A phenylalanine on one of the target's loops sat between two loops of the binder, in a patch of aromatic side chains bordered by aspartates and asparagines. The target was an archaeal MORN motif-containing protein, possibly a single domain of it, and the binder was a 126-residue nanobody.

Target: MAEDTTLARYMGKLQQINMPNGDTYAGEIEYDNFNGQGIYTFASGAKYEGQFRDGMFNGNGVYTCSSGDRYVGQFVNNMFEGVGIYIKVTGEKYEGQFRENMYHGKGTITYPNGEKDEADFKFGKAQGIGYHTFPDGDRVEVEFIDGKFKY

Starting nanobody: QVQLVESGGGLVQAGGSLRLSCAVSGRTSSLALLGWFRQAPGKEREFVAGIRGFDGDTYVADSAKGRFTISRDNAKNSVYLQMDSLKPEDTALYYCAATQKLRRGFGIKPEDYSYWGQGTQVTVSS

Co-folded model of the target and the binder:
Amino acid sequence: MAEDTTLARYMGKLQQINMPNGDTYAGEIEYDNFNGQGIYTFASGAKYEGQFRDGMFNGNGVYTCSSGDRYVGQFVNNMFEGVGIYIKVTGEKYEGQFRENMYHGKGTITYPNGEKDEADFKFGKAQGIGYHTFPDGDRVEVEFIDGKFKY
Amino acid sequence: QVQLVESGGGLVQAGGSLRLSCAVSGRTSSLALLGWFRQAPGKEREFVAGIRGFDGDTYVADSAKGRFTISRDNAKNSVYLQMDSLKPEDTALYYCAATQKLRRGFGIKPEDYSYWGQGTQVTVSS
């Protein structure tokens, strides 16, 4: 049975909402919108935990995809934006700047085998002069073109 | 800013099928909900089906459950409504709608949606 305590709505904007499709929300509500800290759990298994503004992910948060990939960082209007960390279930990790859900700006990809790419990113791909670290730790300057380099 | 353009409406016999398309342009990555509404003459606009932008989860109104399927093609920025086993009572102007905001329910009220298309007519003959 879905529970939505009327007293909790009055006393602190904190609510527990169970939706017919299996989604749930636990957190703050203002002016009938998700606002403030909250946890939105999708029936698919995806989840957002963090700040909401006007019904949107906005501020610091953690989004876990149904696949198990995770983003930890800043959000603007539902999008990964600003500084964050994206961790794939494979073990590949990006740390750096995001714009509109994509790697964009300074960042580092760490691969499961210990290799790294340090570069400027544009729309998800490394571009220009950066560094590649090989599994043995050897770090070389390379030029990235659409995420790839020649060595 | 988001723009929505519907297509695929037309005349079909009862029991037949149609596939409606909604081309979505603009800042589509920020959308939380996309959906289909319909309005028959003299009636209020009513929810038909919706799809969540974040995870692709869907919800279909009871009147359409088992007959209609909503889907999304992110590569083409399009949302589809596959309508099977059509009935004369499905005759209506069908609207595509979208919003950036999550709602307490799935977002089944017209006022939950910020962006609307112009509509495409579906006519089901007996």

All structures and binding outcomes here were computer predictions, not measurements. Numbering runs sequentially along each chain, not by an antibody scheme. Every change was made to the nanobody, and each trial was built on and compared with the best design so far, called the template.

## Trial 1

Q100K, R103K and I108L, all in CDR3, left predicted binding essentially unchanged. K100 preserved the packing on target M56 and the backbone hydrogen bond to N78, while K103 still hydrogen-bonded to target N33. Binder L108 and Y59 picked up target P20 and N21 respectively, without evident benefit. The template stayed.

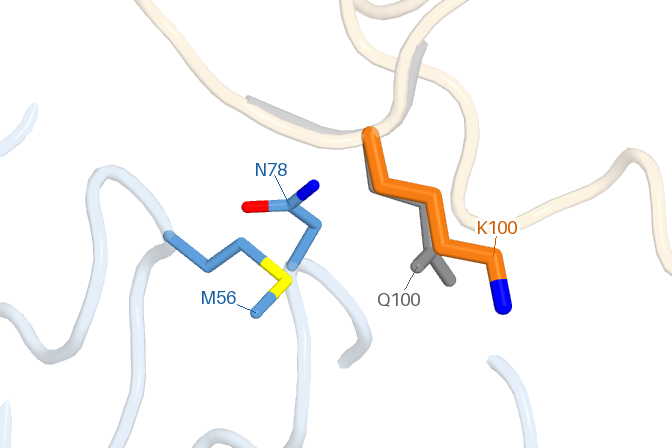
Q100K beside target M56 and N78, with the old side chain gray, the new one orange and target residues blue. Dashes in these pictures mark polar contacts in a single prediction; the text goes by what most predictions agree on, which may be fewer bonds.

## Trial 2

R52L with F54S, in CDR2, was predicted to diminish binding sharply, and no reliable complex emerged. R52 had formed a salt bridge with target D23 and rested on F42, while binder F54 had lain against target F42, F57 and N78. Losing the charge, the ring or both plausibly undid this anchor.

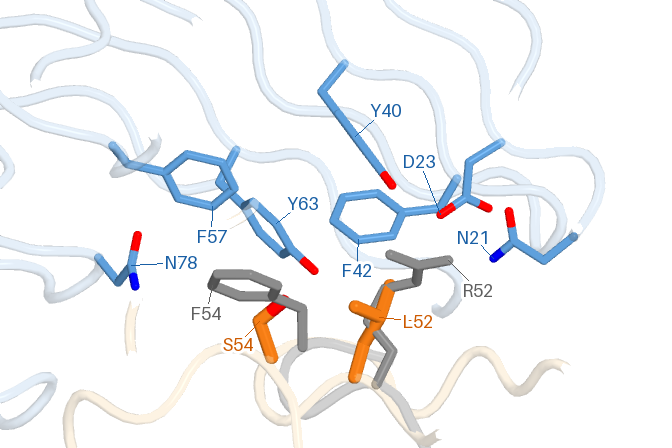
R52L and F54S near target D23, F42, F57 and N78.

## Trial 3

R52Y, R104Y and F106H came out behind in the prediction. Y52 and H106 each hydrogen-bonded to target N21 and D23, but the salt bridge to D23 was gone, as was binder R27's to target E100. In CDR3, Y104 traded a hydrogen bond to target Q15 for wider packing across I17, I29, D32 and F34. The new contacts may not have compensated for the lost charge pairs.

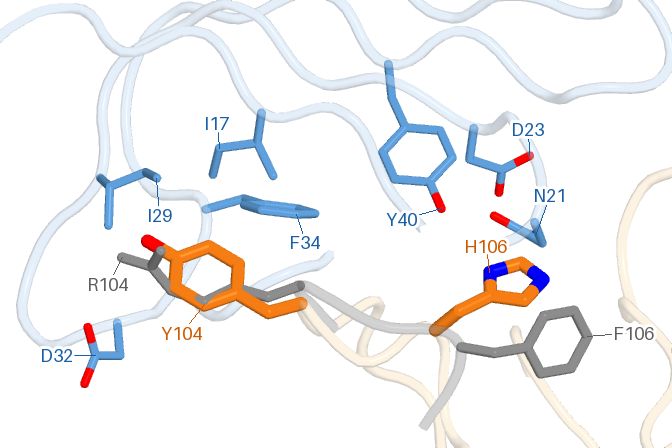
R104Y and F106H with target I17, N21, D23, D32 and F34.

## Trial 4

With S29Q and S30Y in CDR1 and K101R in CDR3, predicted binding was reduced. Q29 only grazed target M79, where serine had packed, although Y30 maintained its predecessor's contacts with N78 and M79. R101 stayed against target D54 without the lysine's salt bridge. Which change mattered was unresolved.

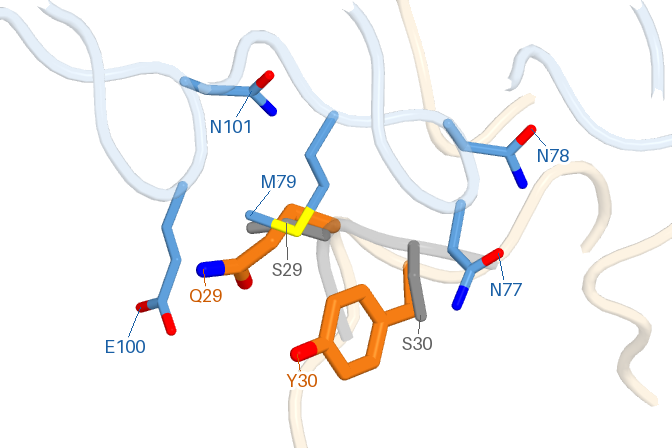
S30Y and S29Q near target N78, M79 and N101.

## Trial 5

A32S, F54L and K101D ranked far lower, with no trustworthy placement on the target. A32, in CDR1, had merely brushed target N78. The other changes looked more disruptive: leucine lacks the flat ring that had met target F42 and F57, and aspartate at 101 would probably repel target D54, the lysine's former partner.

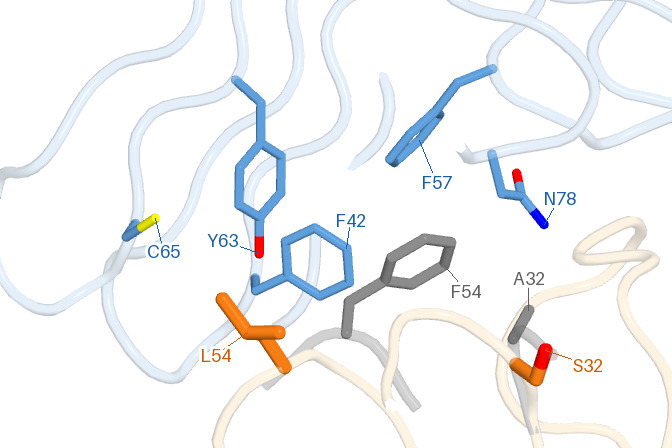
F54L and A32S laid onto the template's pose, near target F42, F57 and N78.

## Trial 6

S29K, L102Y and R104L were predicted to diminish binding. K29 formed a salt bridge with target E100 as binder R27 lost its own. In CDR3, Y102 retained the leucine's contacts with target F34, Y40, F57 and the G55 backbone, and also reached F42. Binder F54 left F42 for target Y63 and F80, suggesting that the larger residue had displaced it. L104 packed on target I17, D32 and F34 but could not hydrogen-bond to Q15.

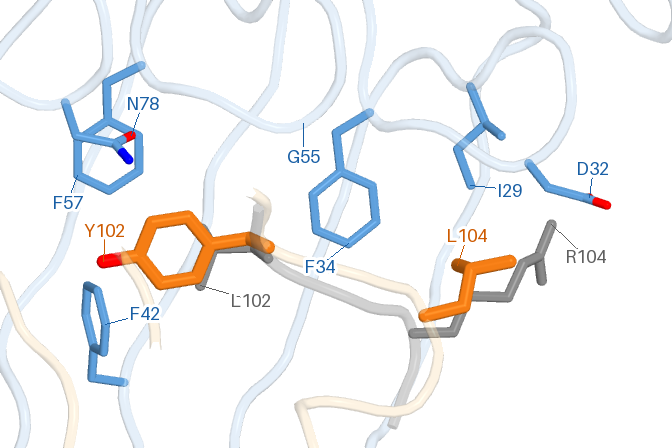
L102Y and R104L among target D32, F34, F42, G55 and F57.

## Trial 7

S30I and K101I came out far behind, and the prediction could not settle on a bound arrangement. S30 had touched target M79 and made a backbone hydrogen bond to N78. A branched side chain may have fitted poorly there, and isoleucine at 101 offered no charge to target D54.

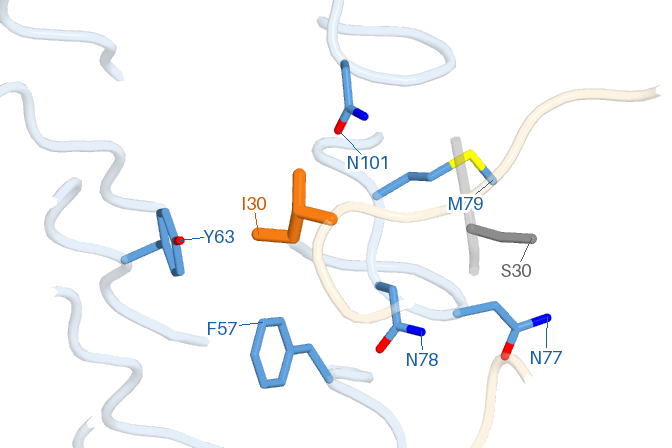
S30I laid onto the template's pose, near target N77, N78 and M79.

## Trial 8

Predicted binding fell steeply with R52I and D55Y, again without a dependable complex. Isoleucine could not replace the salt bridge to target D23. Binder D55 had packed on and hydrogen-bonded to target S44, and a tyrosine may have been too bulky for that part of CDR2.

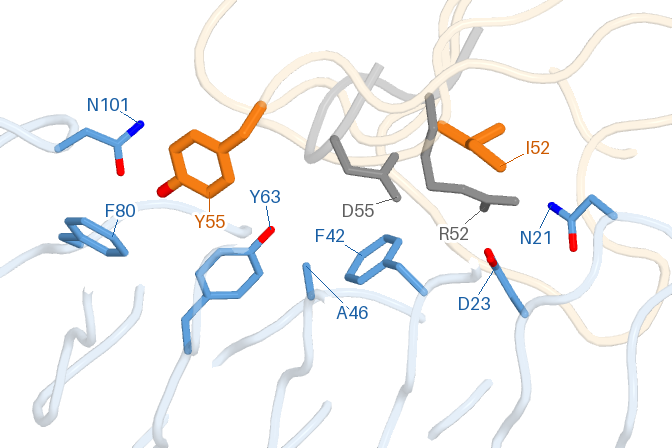
R52I and D55Y near target D23, F42 and Y63.

## Trial 9

D57S and T58S in CDR2, together with K101R, were predicted to boost binding. The serines made only glancing contacts, both with target N21 and S57 also with D23, while binder Y59 settled onto target P20 and N21. R101 exchanged the salt bridge with target D54 for a hydrogen bond to its backbone. Removing a negative charge near target D23 may have helped. K101R had also appeared in the lower-ranked trial 4, so it could not be credited alone. All three changes entered the template.

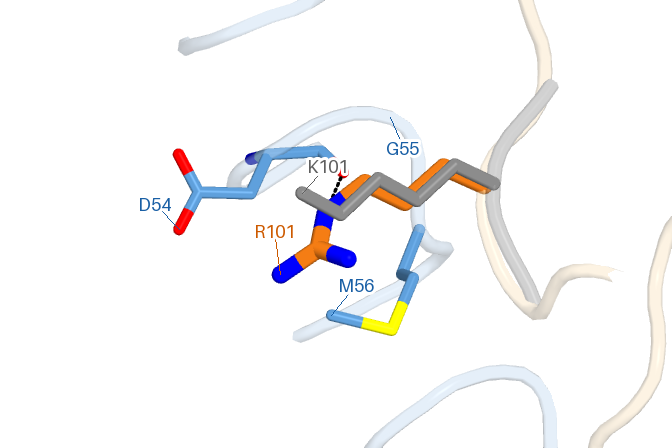
K101R beside target D54, G55 and M56.

## Trial 10

Q100F and R101Y ranked lower than the new template. F100 held the backbone hydrogen bond to target N78 but lost M56, which Y101 took up while abandoning D54. Binder R52 also lost a hydrogen bond to target Y40. Neighbouring rings seemed a poor match for this partly acidic edge.

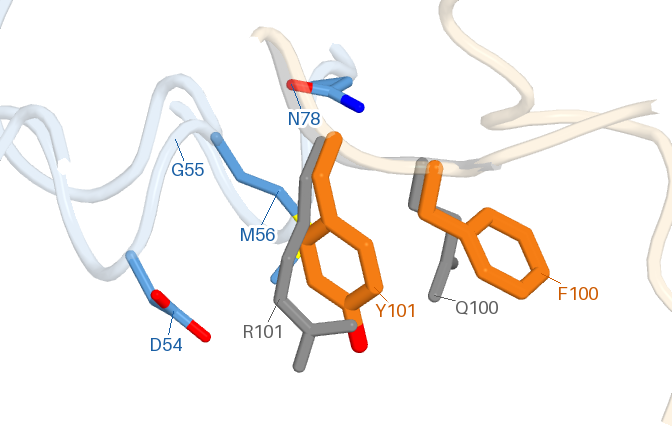
Q100F and R101Y near target D54, M56 and N78.

## Trial 11

S30D, A32Y and S57D greatly reduced predicted binding, leaving no credible docked structure. Target N78, previously bonded to the S30 backbone and lightly touched by A32, may have had no room for a tyrosine. S57D also returned a negative charge to the vicinity of target D23, although the starting design had tolerated that.

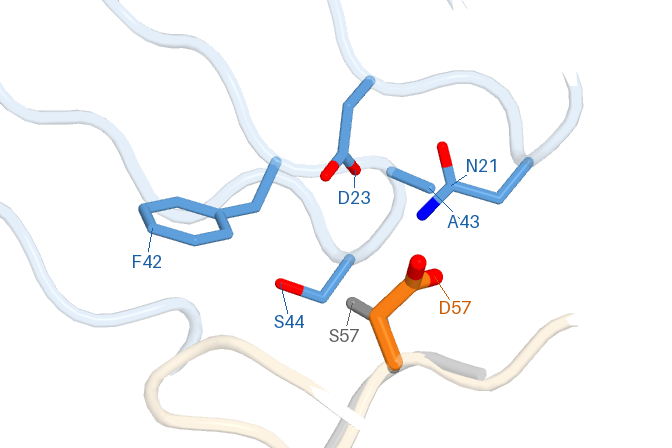
S57D laid onto the template's pose, near target N21, D23 and A43.

## Trial 12

The variant carrying R27Y, S57Q and Y59R came out behind in the prediction. In CDR1, Y27 gave up a faint contact with target E100, while Q57 drifted toward target A43 and S44. R59 made no lasting contact where tyrosine had covered target P20 and N21, and binder F106 lost N21 too. Uncovering that loop was a plausible cost.

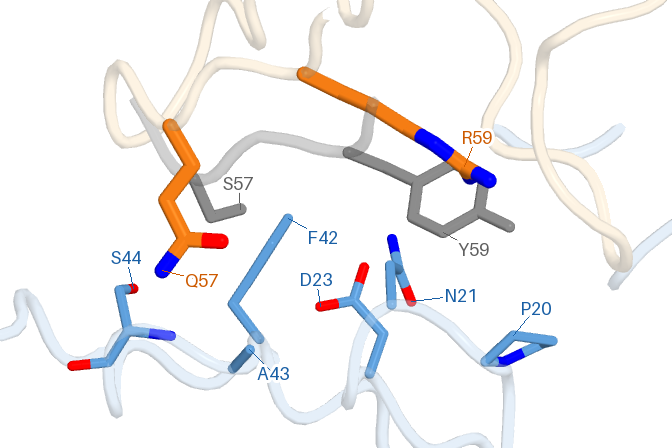
S57Q and Y59R near target P20, N21, A43 and S44.

## Trial 13

S30A, R101K and R104F ranked much lower. A30 preserved the serine's contacts, and K101 restored the salt bridge to target D54. F104 spread over target I17, I29, D32 and F34, but forfeited the salt bridge that R104 made with D32 in this template. Binder Y59 also left target P20 and N21, and binder R103 lost its hydrogen bond to N33. Extra hydrophobic contact apparently did not offset these losses.

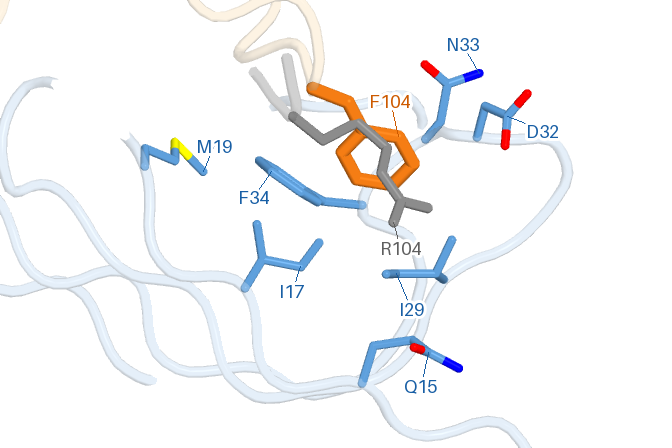
R104F among target I17, I29, D32 and F34.

## Trial 14

S30Q with Y59D was predicted to diminish binding markedly. Q30 maintained the contacts with target N78 and M79, whereas D59 lost P20 and only skimmed N21. Binder R104 gained a backbone hydrogen bond to target D32, and binder F106 reached target M19. Replacing the ring with an acid near an acidic surface was the likelier cause, though it was not tested alone.

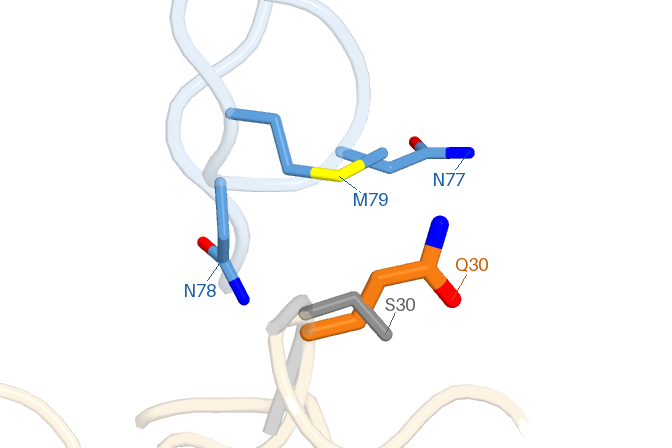
S30Q beside target N77, N78 and M79.

## Trial 15

With D55G and Q100S, predicted binding was improved. Binder D55 had packed on target F42 and S44 and hydrogen-bonded to S44, whereas the glycine bonded through its backbone to both S44 and Y63. Binder S57 gained a hydrogen bond to target D23 and packing on A43, and S100 kept the glutamine's contacts with target M56 and N78. Glycine may have let CDR2 sit closer while shedding a negative charge, though the changes were not separated. Both were carried forward.

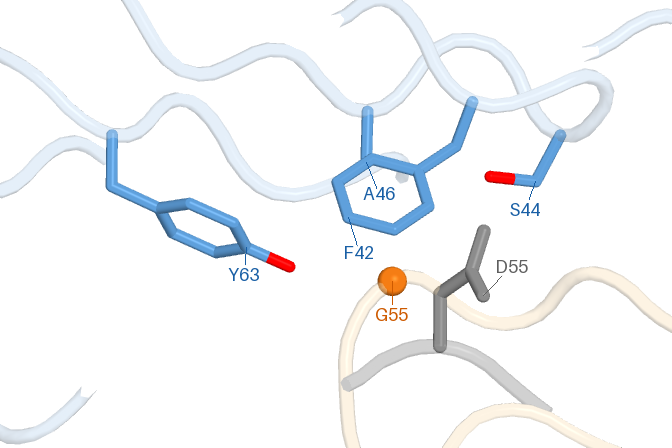
D55G near target F42, S44 and Y63.

## What the target wanted

The design from trial 15 was the best overall, carrying D55G, D57S, T58S, Q100S and K101R. It ranked far higher than the start in predicted binding, with a confidently modelled interface.

Final nanobody: QVQLVESGGGLVQAGGSLRLSCAVSGRTSSLALLGWFRQAPGKEREFVAGIRGFGGSSYVADSAKGRFTISRDNAKNSVYLQMDSLKPEDTALYYCAATSRLRRGFGIKPEDYSYWGQGTQVTVSS

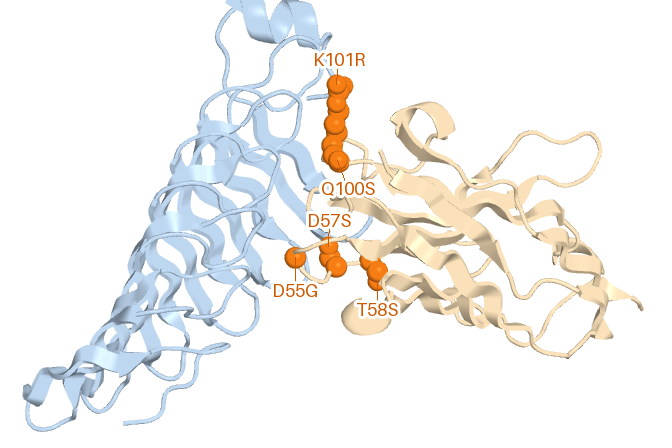
The final complex, with the target pale blue, the binder pale orange and side chains differing from the start as orange spheres.

Because changes always came in groups, the preferences at single positions remained inferences. At the centre, the predictions favored an aromatic ring at binder position 54 against target F42 and F57, and leucine at 102 against target F34, Y40 and F57. Around these, they favored arginines at binder 52, 101 and 104, facing target D23, D54 and D32. Binder Y59 and F106 covered target P20 and N21, and position 103 supplied a hydrogen bond to target N33.

Small residues suited the close approaches: glycine at binder 55 beside target S44 and Y63, serine at 57 beside D23, and serines at 29, 30 and 100 along target M56, N78 and M79. The predictions disfavored variants that added acids to the interface, replaced its arginines with uncharged residues, removed the rings at 54 or 59, or added bulk at 29, 30 or 32.